Q: The target is a winged helix-turn-helix DNA-binding protein from Pseudomonadota.

Target sequence: MHPEEIKAAIRMKDTTPAAIADELNVSRSMVSHVINGKAKSARIARRIVDITGLSMDKLWPTNVKTSKLRRARAAGAVA

Starting antibody Fv: VH: QVQLQESGPGLVKPSQTLSLTCSFSGFSITEPFPAWGWIRQPSGKGLEWLAYIYDDDDTKYNPSLKSRLTISKDTSKNQVSLKITSVTAADTAVYFCARWGQLRFRYWGQGTLVTVSS VL: DIQMTQSTSSLSASVGDRVTITCRASQKISKYLAWYQQKPGKAVKLLIYYASTLQSGVPSRFSGSGSGTDYTLTISSLQQEDFATYFCQQGRNLQVTFGQGTKLEIK

In silico complex, binder last:
């Protein structure tokens, strides 16, 4: 998903990336980086999955060079 | 099939520490963020959430009980444990373990009764 | 803290009736609401999550609806096996709160 679509899905659930950062006691920049696929965090990704009800594959499709978050998720939650 | 089974002491004296263990099997391979929680139910009353723990040890506690609760897991033994310190008769309940995820408890154990009595 | 209120503690109905059970949150929970069925001697069973998503294996006569603070569980044609206590549950605030339960009695 495009980062703007992810942010819109979060807003449709009556919350914001800033509110997620406050809930998790993490920086707003870290939440932004995870939304953009620029960083990995199990806690942030899990919260976005829980809030939006969307799958990891939907939010962050597999890409060879850019989806470090997806590789970390696959390694930790082997299917 | 995911299965959970609680194990507890049955009877505990006031002021002691109550220890519970949940053994789980049949892990769901489609869940990306495994987690486990504890819920209790006093006789004839509603459900009260106690804690949950994720596979990466991220934890949350019911804030009204947080000072007395400890949740932990031992993934090598497929077990999740709960301790409640300084128990009173108010801690008498059926205790359930359950799989937490997507903001709900999908799979529940049958529960184990713990009675706190002098 | 988010409180969940099920204003009806007990409800009687006949087989074939349409039954509605209500649940109210003390603040918006953005549809982060689940419904559970509890029968004596049985494990608690998840029926509905995200307010309206039916859990796999749950009969289609069960449905959920609502938004904001007001949510409902509906059984469209009550069956003999639906005698149970029903709980709502919110998960919005990184915590979990259950309603007090509604006992459904079949006449």
């Amino acid at each position: 998903m495009h980062p703007e679509e992810i942010k819109a899905a979060i807003r449709m659930k009556d919350t914001t990336p800033a509110a997620i950062a406050d809930e998790l006691n993490v920086s707003r920049s870290m939440v932004s980086h995870v939304i953009n696929g620029k960083a990995k965090s199990a806690r942030i990704a899990r919260r976005i999955v829980d809030i939006t009800g969307l799958s990891m594959d939907k939010l962050w499709p597999t890409n060879v060079k850019t989806s470090k978050l997806r590789r970390a998720r696959a390694a930790g939650a082997v299917a | 099939q995911v299965q959970l089974q609680e194990s507890g002491p049955g009877l505990v004296k006031p002021s002691q520490t109550l220890s519970l263990t949940c053994s789980f099997s049949g892990f769901s391979i489609t869940e990306p963020f495994p987690a486990w929680g504890w819920i209790r139910q006093p006789s004839g009353k509603g459900l009260e959430w106690l804690a949950y723990i994720y596979d990466d040890d991220d934890t949350k506690y019911n804030p009204s009980l947080k000072s007395r609760l400890t949740i932990s897991k031992d993934t090598s033994k497929n077990q999740v444990s709960l301790k409640i310190t300084s128990v009173t008769a108010a801690d008498t309940a059926v205790y359930f373990c359950a799989r937490w995820g997507q903001l709900r408890f999908r799979y529940w154990g049958q529960g184990t009764l713990v009675t706190v009595s002098s | 803290d988010i409180q969940m209120t099920q204003s009806t503690s007990s409800l009687s109905a006949s087989v074939g009736d349409r039954v509605t059970i209500t649940c109210r949150a003390s603040q918006k929970i953005s549809k982060y609401l689940a419904w559970y069925q509890q029968k004596p001697g049985k494990a608690v069973k998840l029926l509905i999550y995200y307010a309206s998503t039916l859990q796999s294996g749950v009969p289609s006569r069960f449905s959920g609806s609502g938004s904001g603070t007001d949510y409902t569980l509906t059984i469209s044609s009550l069956q003999q096996e639906d005698f149970a206590t029903y709980f709502c549950q919110q998960g919005r605030n990184l915590q979990v709160t259950f309603g007090q339960g509604t006992k459904l009695e079949i006449k």

A: Every structure and outcome here is a computed prediction, not a measurement.

Q: With each chain numbered sequentially, the first step is VH Q102Y. The glutamine makes a backbone hydrogen bond to target D50. What does tyrosine do?

A: It is predicted to boost binding and enters the working design. Tyrosine keeps the backbone bond and also rests against target V49 and G53. Its broad ring probably covers surface that glutamine leaves open.

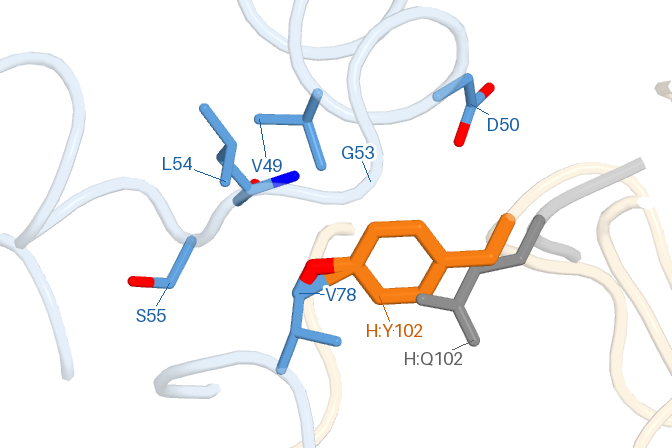
VH Q102Y with target V49, D50, G53, L54 and S55, showing the old side chain in gray, the new in orange and the target's residues in blue. Only one of the repeated predictions is pictured each time, with dashes for its possible hydrogen bonds; some don't hold up in repeat predictions, and the text doesn't count them.

Q: VH F33 lies against target A45, R46, V49 and M56. How does VH F33V fare?

A: The predicted effect is negative, so phenylalanine stays. Valine only grazes target R46, and the pose shifts, rearranging several VL hydrogen bonds. It seems too short to span this largely nonpolar helical patch.

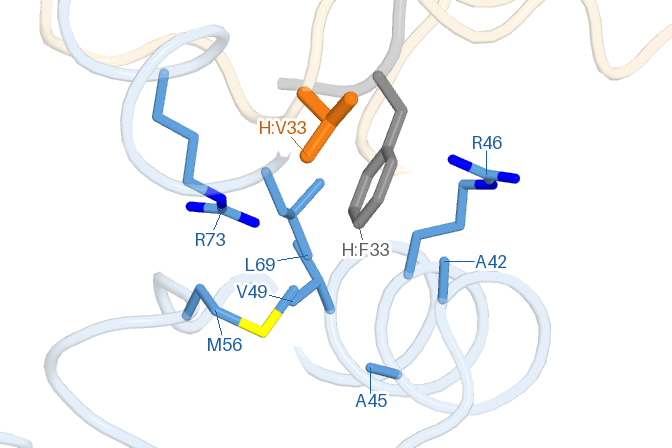
VH F33V with target A42, A45, R46, V49 and M56.

Q: VL Y32 touches target I51 and hydrogen-bonds to its backbone. What about VL Y32R?

A: This is expected to enhance affinity and is carried forward. Arginine bonds to the backbone of target K13 instead, while VL Y50 gains a bond to the backbone of target G53. These may outweigh the cost of bringing a positive charge near target R47.

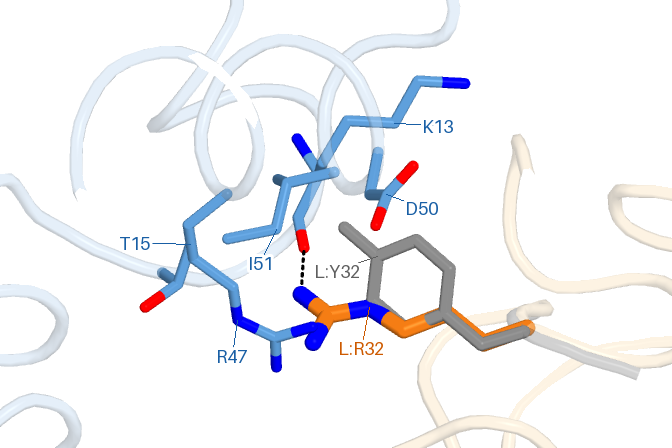
VL Y32R among target K13, T15, R47, D50 and I51.

Q: In the working design, VH Y54 leans on target R46 and hydrogen-bonds to target D50. What follows from VH Y54G?

A: It is predicted to diminish binding sharply, and tyrosine is kept. No reliable pose emerges, so new contacts cannot be described. Removing the side chain plausibly leaves target R46 unsupported, and glycine may also loosen the loop.

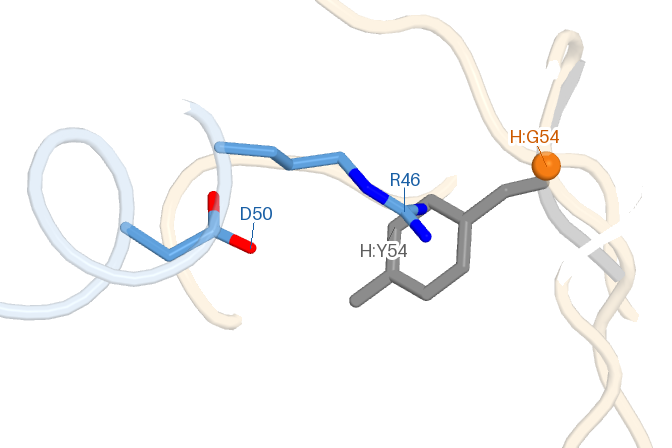
VH Y54G beside target R46 and D50.

Q: VH L103 sits against target D50. How does VH L103N compare?

A: The predicted effect is strongly negative, and leucine remains. Asparagine hydrogen-bonds to the backbone of target D50, and VL R32 picks up contact with target I51. The new bond probably cannot repay the loss of leucine's fit and the cost of taking an amide out of water.

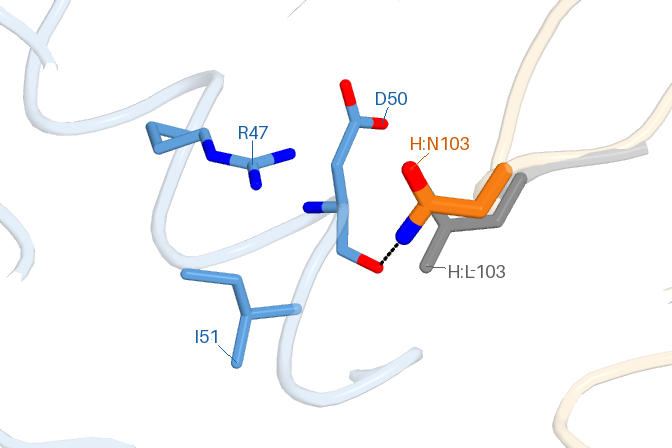
VH L103N with target R47, D50 and I51.

Q: VH Y54F edits the tyrosine that meets target R46 and D50, removing only its hydroxyl. What happens?

A: The edit is expected to reduce affinity greatly and is dropped. The antibody cannot be placed on the target with confidence. That suggests a ring alone is insufficient and the hydroxyl matters, though no contacts are available to show why.

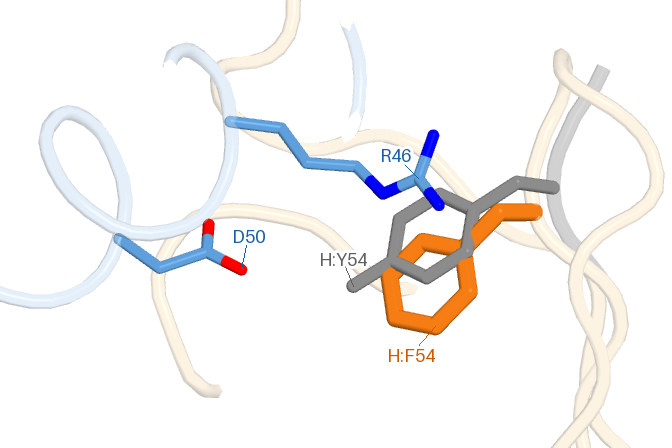
VH Y54F, overlaid on the working design's pose, with target R46 and D50.

Q: VL S30 touches D14 in a target loop. What does VL S30N bring?

A: It is predicted to diminish binding, so serine stays. Asparagine keeps the contact and adds a hydrogen bond to the backbone of target D14, but VH F33 loses touch with target A42. A local gain may come at the expense of fit elsewhere.

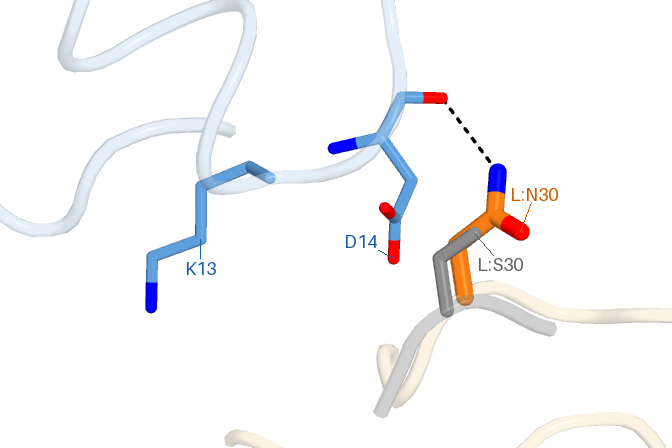
VL S30N next to target K13 and D14.

Q: VH Y102 covers target V49 and G53 and makes a backbone bond to target D50. How does VH Y102S turn out?

A: Its predicted effect is negative by a wide margin, and the working design retains tyrosine. Serine preserves only the backbone bond. Since glutamine, serine and tyrosine all make that bond, tyrosine's advantage most likely comes from the packing of its ring.

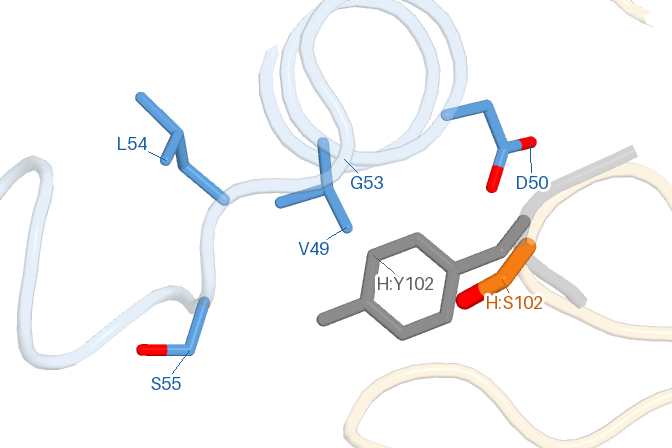
VH Y102S with target V49, D50, G53, L54 and S55.

Q: And VH Y54Q, which puts an amide in place of the tyrosine contacting target R46 and D50?

A: Glutamine is predicted to diminish binding severely and is not adopted. Again there is no trustworthy pose. With glycine, phenylalanine and glutamine all falling far short, the position appears to need the ring and hydroxyl together.

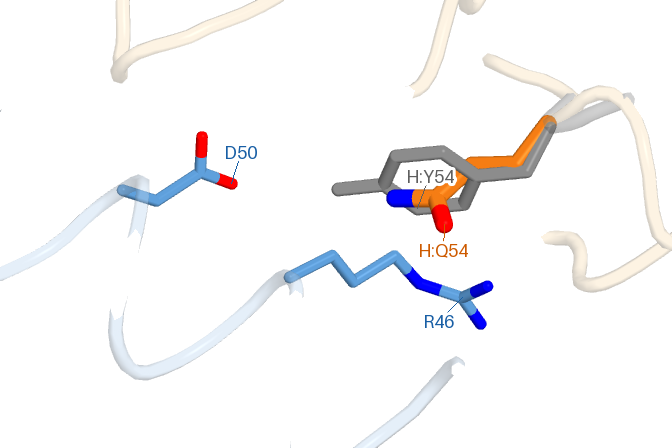
VH Y54Q, overlaid on the working design's pose, with target R46 and D50.

Q: VL L94 now rests against target E23 and R47. What is the result of VL L94G?

A: This step is expected to reduce affinity substantially, so leucine is retained. Glycine hardly reaches either residue. Leucine probably supplies a nonpolar surface for the carbon stems of those charged side chains.

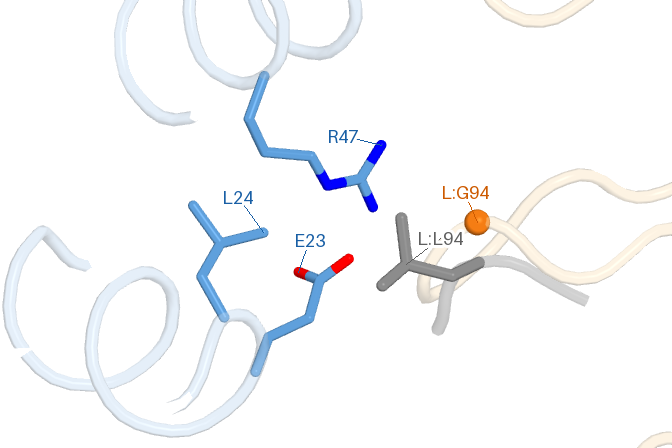
VL L94G near target E23, L24 and R47.

Q: VL Y50 lies over target G53 and hydrogen-bonds to the backbones of target D50 and G53. What about VL Y50K?

A: The predicted effect is large and negative, and tyrosine stays. Lysine keeps the contacts with target G53 but loses the bond to D50. VL S30 gains contacts with target K13 and D14, yet VH P32, Y54 and Y102 lose interactions with target M56, D50 and G53, respectively. The rigid ring may help seat the neighboring VH loops.

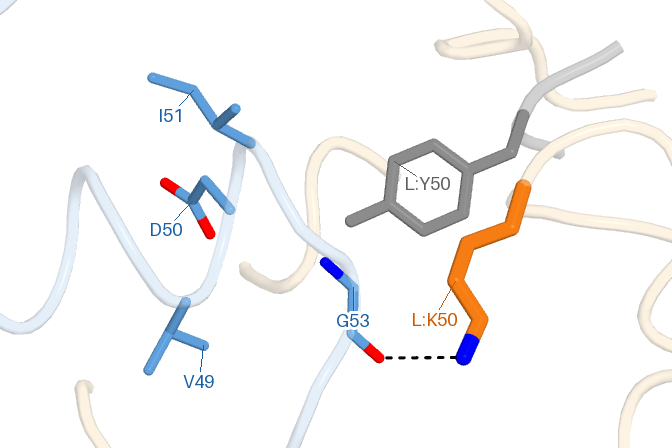
VL Y50K with target V49, D50, I51 and G53.

Q: VL L94D puts a negative charge where leucine meets target E23 and R47. Where does that lead?

A: It is predicted to diminish binding and is set aside. Aspartate forms salt bridges with target R43 and R47, and VL K31 forms one with target D14. However, the pose shifts: VH P32 trades target M56 for V49, VH F33 leaves target A42, and VH Y54 loses its bond to target D50. Charge pairing may partly replace leucine's packing, which would explain a milder penalty than glycine's.

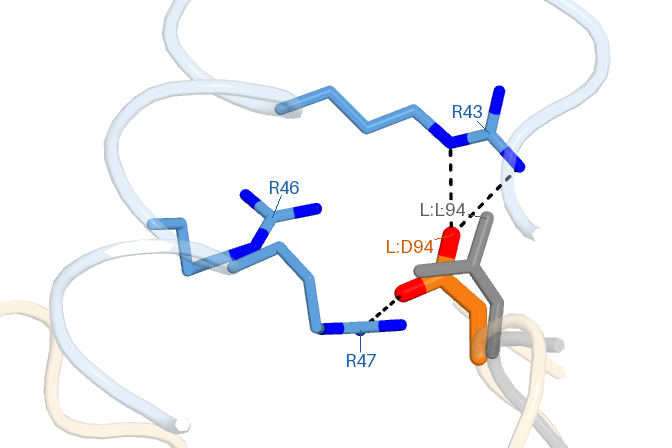
VL L94D, with the earlier binder overlaid on the new pose, beside target R43, R46 and R47.

Q: How does VL S30R do, replacing the serine that touches target D14?

A: Arginine is expected to reduce affinity, leaving serine in place. Like asparagine, it touches target D14 and bonds to its backbone, while VH F33 loses target A42. VH D58 also loses its salt bridge with target R43, and VL R32 exchanges its bond to target K13 for contact with I51. Larger side chains here seem to disturb distant contacts.

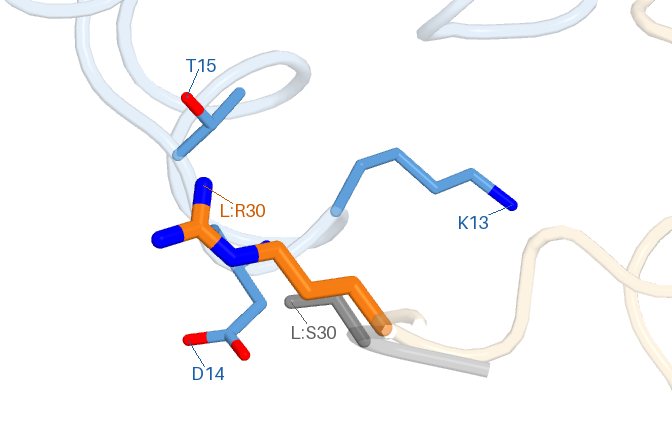
VL S30R alongside target K13, D14 and T15.

Q: VH L103H swaps the leucine against target D50 for a polar ring. What is predicted?

A: A strongly negative predicted effect means leucine stays. Histidine touches target D50 and I51 and bonds to the D50 backbone, but the pose moves and VL Y50 loses its hold on target G53. As with asparagine, an added hydrogen bond apparently cannot replace leucine's nonpolar shape.

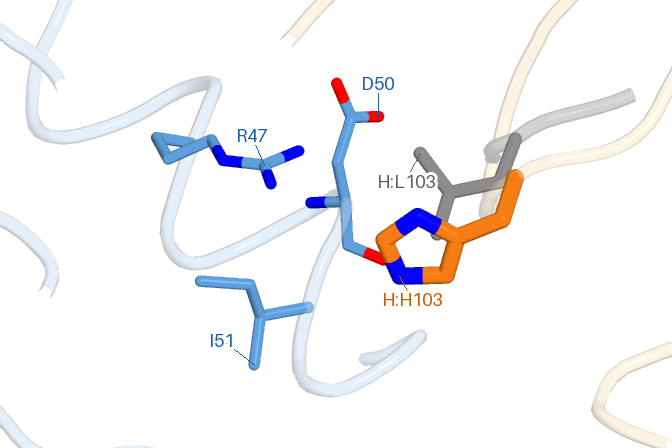
VH L103H with target R47, D50 and I51.

Q: VL N93 only brushes target E23 and R47. What comes of VL N93T?

A: The predicted effect is positive, and threonine joins the working design. It makes just as little contact with those residues. Elsewhere, VH D58 settles against target R43 and VL R32 against target I51, while VH Y54 loses its hydrogen bond to target D50. Threonine's own contacts do not explain the gain; its branched side chain may influence the loop's shape.

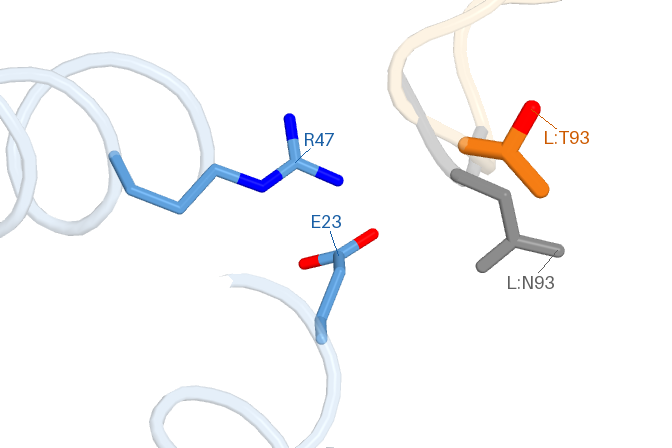
VL N93T near target E23 and R47.

Q: Which design ranks highest overall?

A: The one combining VH Q102Y, VL Y32R and VL N93T. Together these edits are expected to enhance affinity greatly over the start, and the interface is modelled with confidence.

Final design: VH: QVQLQESGPGLVKPSQTLSLTCSFSGFSITEPFPAWGWIRQPSGKGLEWLAYIYDDDDTKYNPSLKSRLTISKDTSKNQVSLKITSVTAADTAVYFCARWGYLRFRYWGQGTLVTVSS VL: DIQMTQSTSSLSASVGDRVTITCRASQKISKRLAWYQQKPGKAVKLLIYYASTLQSGVPSRFSGSGSGTDYTLTISSLQQEDFATYFCQQGRTLQVTFGQGTKLEIK

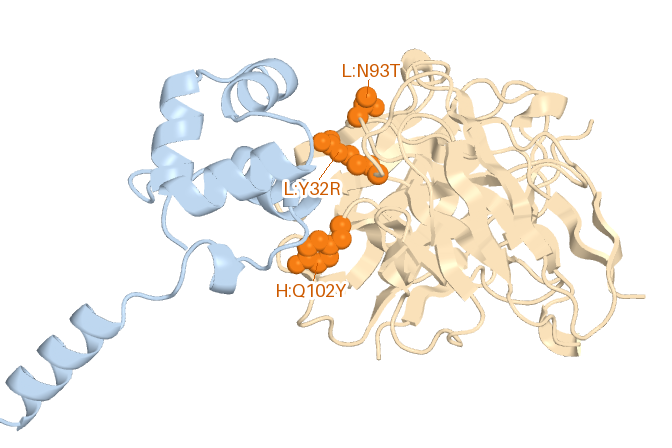
The whole final complex, with the target in pale blue, the binder in pale orange and side chains that differ from the start as orange spheres.

Q: What does this target want from a binder?

A: The predictions favor aromatic and nonpolar side chains along the target's stretch from A42 to M56. That means phenylalanine at VH 33 on the patch around target A45 and V49, tyrosines at VH 102 and VL 50 by target G53, and leucines at VH 103 against target D50 and at VL 94 against target E23 and R47. Tyrosine is also strongly preferred at VH 54, against target R46, although its bond to target D50 is absent from the top design and cannot be the whole reason.

Around this core, VH D56 pairs with target R46 and VH D58 with target R43 and R46, though no edit tests either aspartate. Arginine is favored at VL 32, reaching the backbone of target K13, as are threonine at VL 93 and a small serine at VL 30.

The predictions disfavor shrinking the core side chains, making the leucines polar or enlarging VL S30. An extra hydrogen bond or salt bridge tends not to pay when it costs packing elsewhere.